Researcher: The target is 1,4-dihydroxy-2-naphthoyl-CoA hydrolase from Prochlorococcus marinus: MLNSLLPADWLYLERIVRFGETDSAGVIHFYQLLRWCHESWEESLERYGLKAADVFPNILNKEKQPLVALPIIHCEADFWKPLQTGDHISIELLPKKISAGSFQVTFKFKRGDNYVAQALIQHQAINSQTRSCCELSTKINSWLAESLCID

The starting minibinder is: GKIERKEEEKDGKKTIYIYAAEYDENGNVEEASLEITIYNENGELQLHIRMTASSPEYLFYLL

Modeller: None of these binders has been made or tested; all structures and outcomes are computed.

Researcher: Is Q46I+L47F in the binder a neutral change for binding?

Modeller: Yes, it is predicted to be neutral. On strand 4, Q46 only grazes target I72 and I73, and I46 makes no lasting contact. L47 rests against both isoleucines, while F47 keeps only I73. The starting design remains the parent, the best so far.

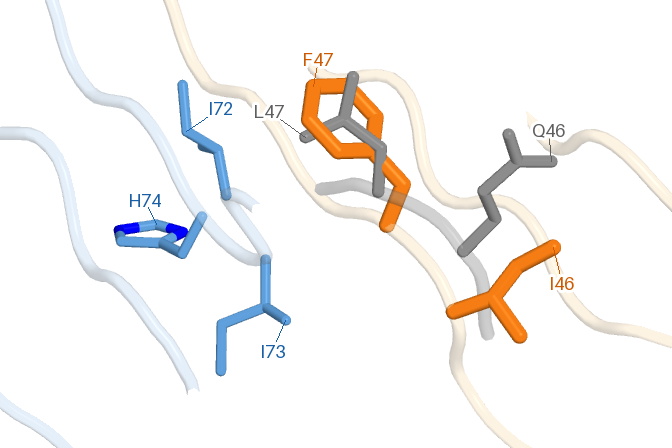
Q46I+L47F near target I72, I73 and H74, with old side chains gray, new ones orange and target residues blue. Here and below, any dashes link polar atoms that lie close in one sampled model; some don't hold up in repeat predictions, and the text doesn't count them.

Researcher: Does the L47P+R50K variant hold the target more tightly?

Modeller: Seemingly not; its predicted grip loosens drastically, with no reliable pose. In the parent, strand 4 pairs backbone to backbone with a target strand, and R50 forms salt bridges with target E76 and D78. Proline suits strands poorly and may disrupt that pairing, though neither edit is isolated.

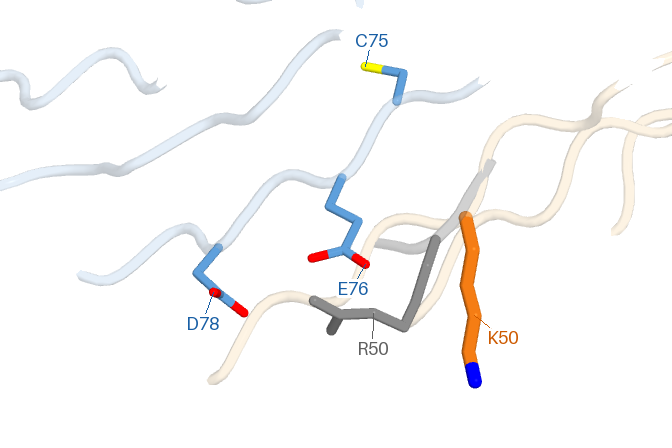
R50K beside target C75, E76 and D78.

Researcher: Tell me if S55A compromises binding.

Modeller: No, predicted binding is intact. This loop residue leans on target K81 as either serine or alanine, so its hydroxyl seems dispensable. The parent stays.

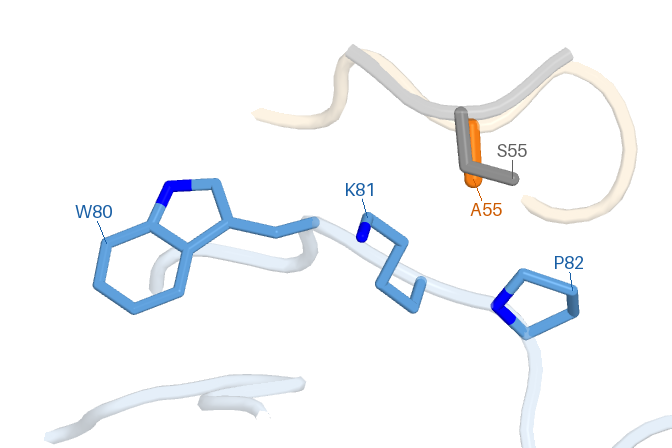
S55A beside target W80, K81 and P82.

Researcher: Is S55A+F60K likely to harm binding?

Modeller: No, it is predicted to be beneficial. A55 still touches target K81. On helix 1, F60 has no stable target contact, whereas the positive K60 forms a salt bridge with target D23. Since S55A alone is neutral, the lysine probably supplies the gain. Both edits enter the parent.

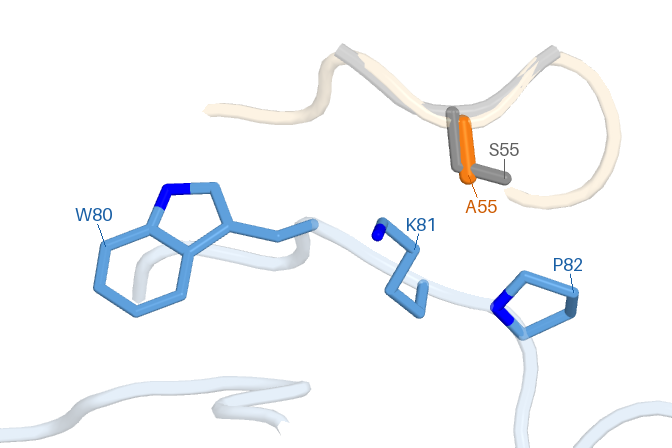
S55A with target W80, K81 and P82.

Researcher: Does R50K+E57F sacrifice binding strength?

Modeller: Yes, computed strength is sacrificed. K50 keeps the backbone hydrogen bonds to target C75 and A77 but loses arginine's packing and salt bridge with E76. On the helix, F57 touches target V27 and P82 as glutamate does, while binder Y58 loses V27. Either edit could be responsible.

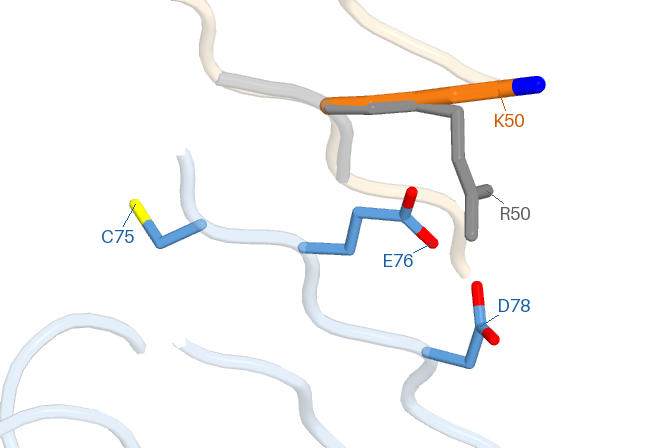
R50K with target C75, E76 and D78.

Researcher: Does R50L improve binding, or is it a liability?

Modeller: Neither; it is modelled as neutral, and the parent stays. Leucine also gives up target E76 while keeping the backbone bonds. That salt bridge therefore looks optional, which shifts suspicion for the previous trial toward E57F.

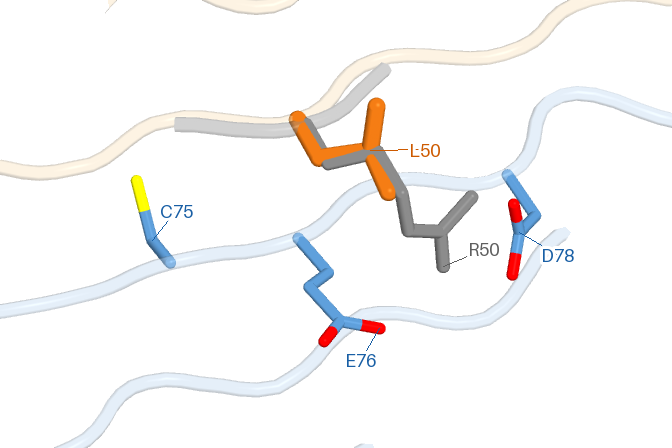
R50L beside target C75, E76 and D78.

Researcher: Is R50L+S54T neutral as far as binding goes?

Modeller: Yes, neutral in the prediction, so it is not adopted. L50 again lets go of target E76. At loop position 54, serine and threonine make the same backbone pairing with target F79, which the added methyl apparently leaves undisturbed.

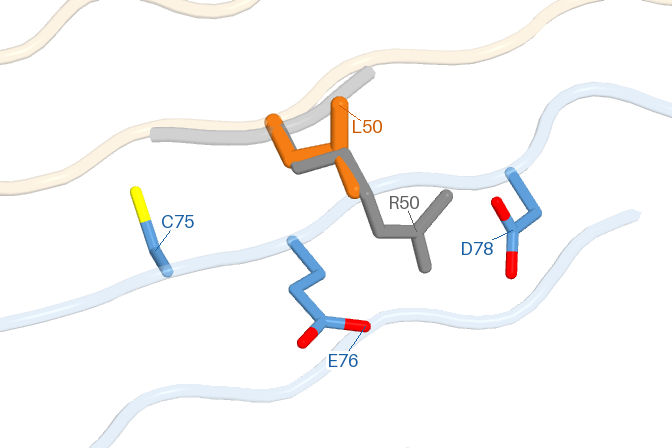
R50L with target C75, E76 and D78.

Researcher: Does the H48V variant hold on more tightly?

Modeller: Seemingly not; its predicted grip stays similar. Valine loses histidine's side-chain hydrogen bond to target H74, but still lies against it and retains the backbone bonds with I73, H74 and C75. Valine's preference for strands may offset the loss. The parent keeps H48.

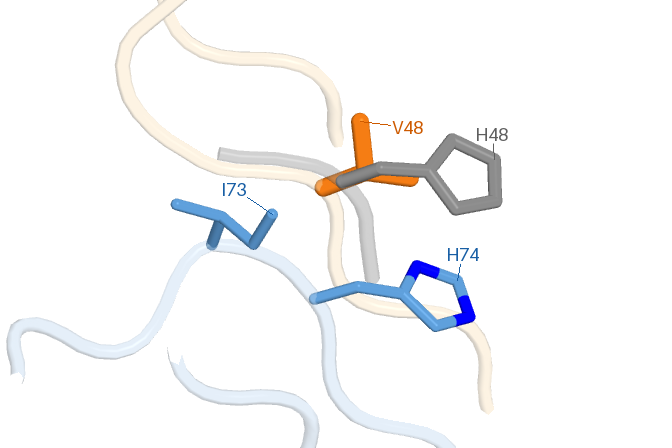
H48V beside target I73 and H74.

Researcher: Tell me if T52N+E57Y compromises binding.

Modeller: Yes, predicted binding is compromised. On strand 4, N52 preserves threonine's bonds to target A77, D78 and F79, and Y57 still meets target V27 and P82. Despite some new contacts nearby, binder A55 and Y58 lose their packing against target K81, and Y58 against V27. An aromatic ring at 57 may crowd its neighbors, though T52N could contribute.

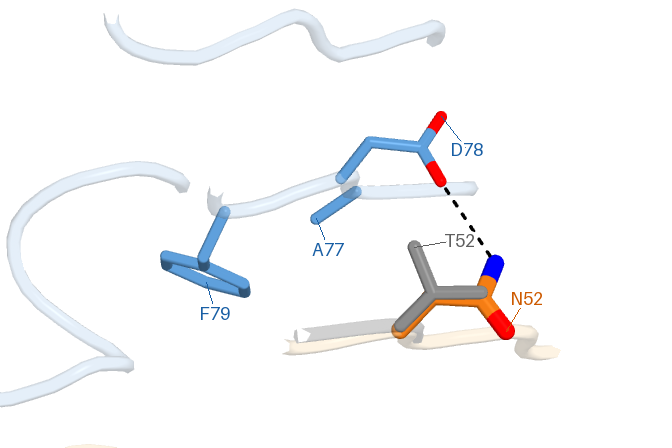
T52N beside target A77, D78 and F79.

Researcher: Is M51K likely to be harmful to binding?

Modeller: Yes, it is predicted to be very harmful, leaving no trustworthy pose. M51, on strand 4, lies against target F30. Lysine would put a charge against that hydrophobic surface, probably at a steep cost in lost hydration.

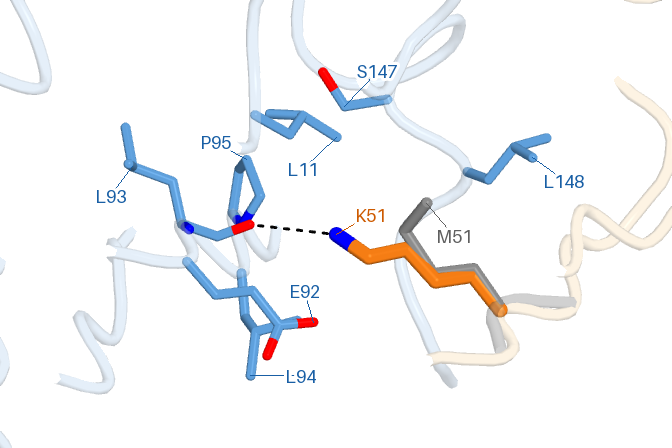
M51K, with the old binder laid onto the new pose, near target L11, E92, L93, L94, P95, S147 and L148.

Researcher: Does L59F sacrifice binding strength?

Modeller: No, predicted strength improves, and F59 joins the parent. Neither side chain at this helix position steadily touches the target, and binder I49 loses its contact with target C75, so the contacts don't explain the gain.

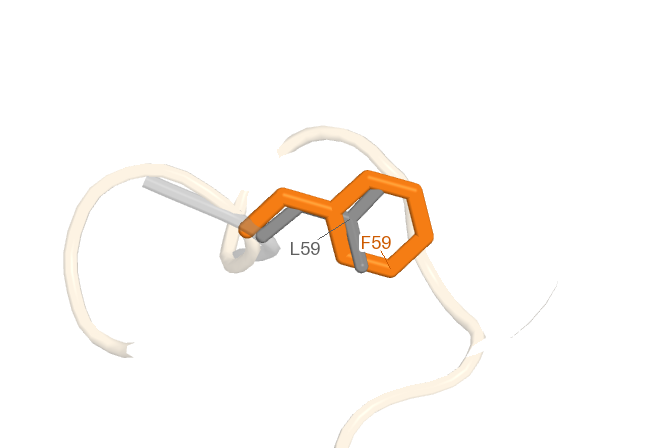
L59F, with no target residue close enough to draw.

Researcher: On this parent, does H48V improve binding, or is it a liability?

Modeller: Neither; it is again computed as neutral and not kept. The side-chain bond to target H74 goes while strand pairing persists. Binder I49 and M51 pick up target C75 and F79, respectively. Binder Y58 loses target V27, so that loss need not always be costly.

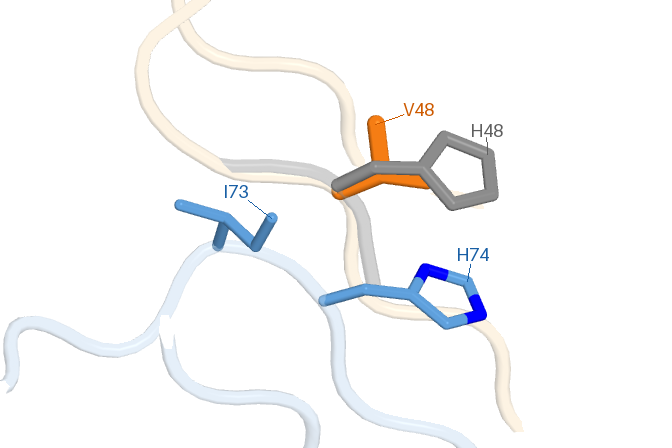
H48V with target I73 and H74.

Researcher: Is Y61R a neutral change for binding?

Modeller: No, it is predicted to be detrimental. On the helix, Y61 hydrogen-bonds to target D23 and sits against H29 and F30. Arginine keeps F30 and forms a salt bridge with D23, but loses H29, and binder K60 loses its own bridge. The two positive side chains may compete for one carboxylate.

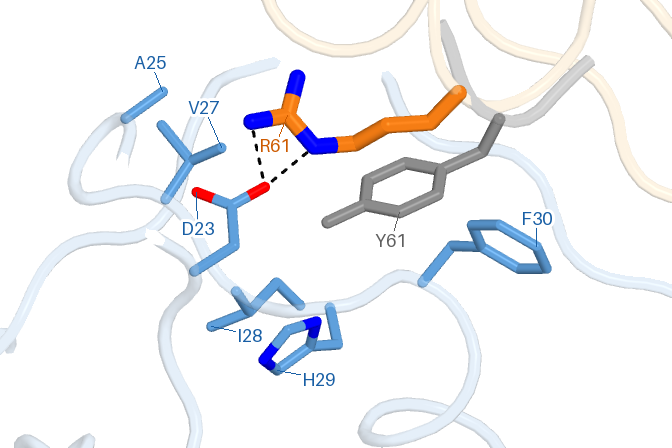
Y61R among target D23, A25, V27, I28, H29 and F30.

Researcher: With F59 in place, does the R50L+S54T variant hold on more tightly?

Modeller: Seemingly yes, though the predicted gain is slight. Both positions keep their backbone bonds, and position 50 gives up target E76. The contacts don't explain why this previously neutral pair now helps. Both edits pass into the parent.

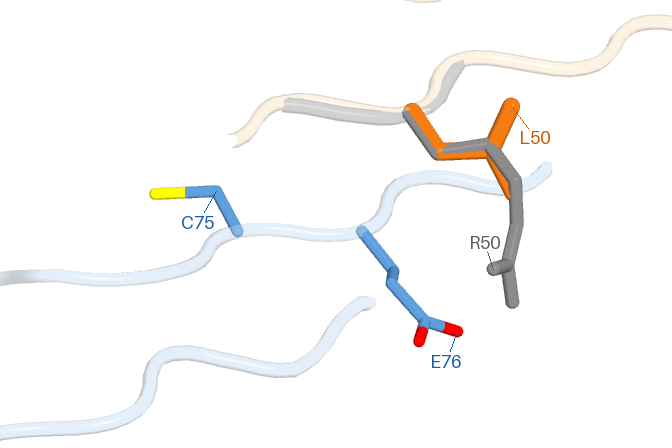
R50L beside target C75 and E76.

Researcher: Tell me if L50E compromises binding.

Modeller: No, modelled binding is intact. Glutamate keeps the strand pairing and touches target H74, while binder T52 regains a hydrogen bond to target D78. These may balance its closeness to the like charge of target E76. The parent keeps leucine.

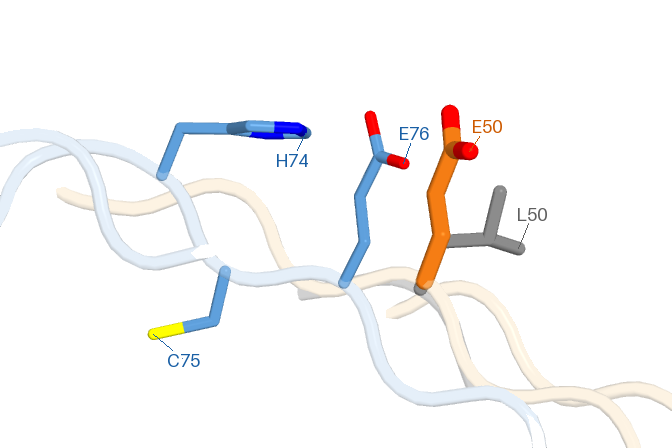
L50E beside target H74, C75 and E76.

Researcher: Is E9I likely to harm binding?

Modeller: No, it is expected to be neutral. Position 9 lies on strand 1, where neither glutamate nor isoleucine has a persistent target contact. The parent is unchanged.

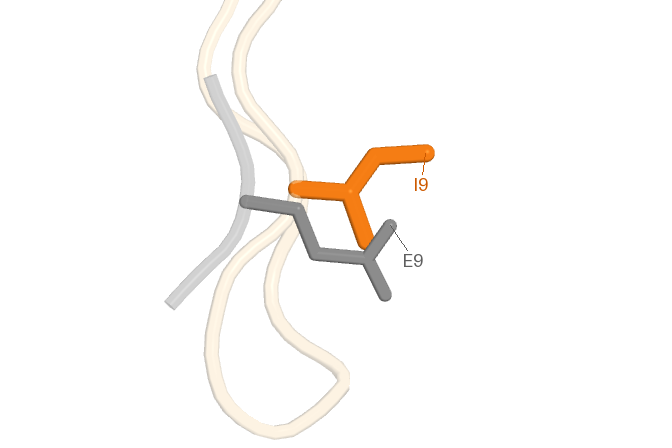
E9I, with no target residue near enough to show.

Researcher: Does L50R+A55S sacrifice binding strength?

Modeller: Yes, a little predicted strength is lost, so the pair is dropped. Arginine recovers its packing and salt bridge with target E76, and serine touches target K81 as alanine does. The contacts offer no reason for the dip, and neither edit can be singled out.

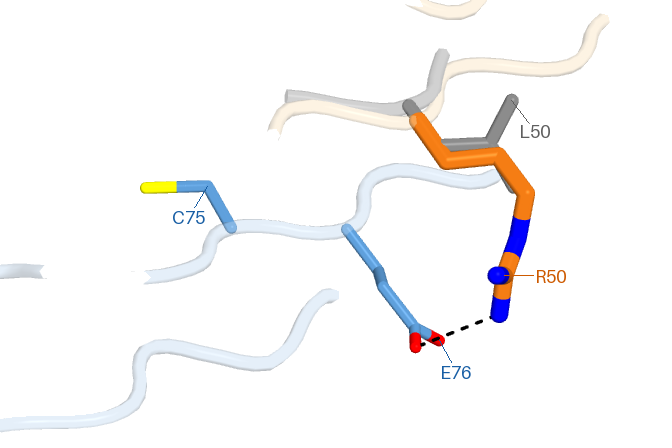
L50R beside target C75 and E76.

Researcher: Which design is best overall?

Modeller: The one carrying R50L+S54T+S55A+L59F+F60K. It is predicted to bind far better than the start, with moderate confidence in its interface: GKIERKEEEKDGKKTIYIYAAEYDENGNVEEASLEITIYNENGELQLHILMTATAPEYFKYLL

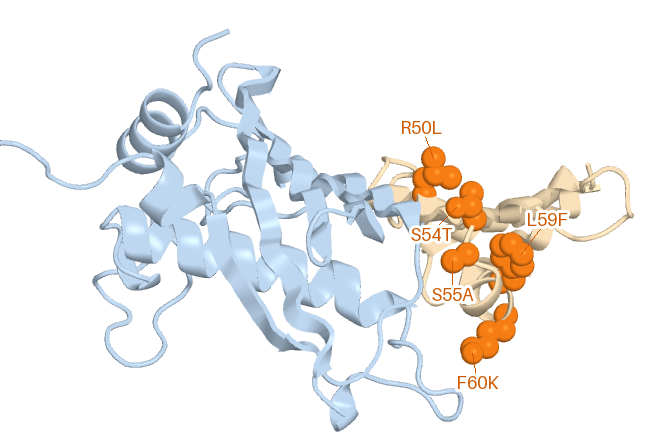
The final complex, with the target pale blue, the binder pale orange and side chains that differ from the start as orange spheres.

Researcher: What does this target want from a binder?

Modeller: The predictions favor a binder strand and loop that pair with target I73 through F79, using the backbone at positions 48, 50, 52 and 54. Side chains there have some freedom: histidine or valine at 48, leucine, arginine or glutamate at 50, and serine or threonine at 54. A salt bridge to target E76 appears unnecessary. Hydrophobic residues suit 47, against target I72 and I73, and especially 51, where methionine meets target F30 and F79. A small residue at 55 fits beside target K81.

On the binder's helix, they favor lysine at 60 for target D23, tyrosine at 61 for both D23 and F30, and phenylalanine at 59 despite its lack of steady contact. Binder Y58, never varied, lies across target V27, I28, F79, K81 and P82 and bonds to that loop's backbone at K81 and L83.

They disfavor lysine at 51 and arginine at 61. Proline at 47 and aromatic rings at 57 also look worth avoiding, though that evidence comes only from paired edits.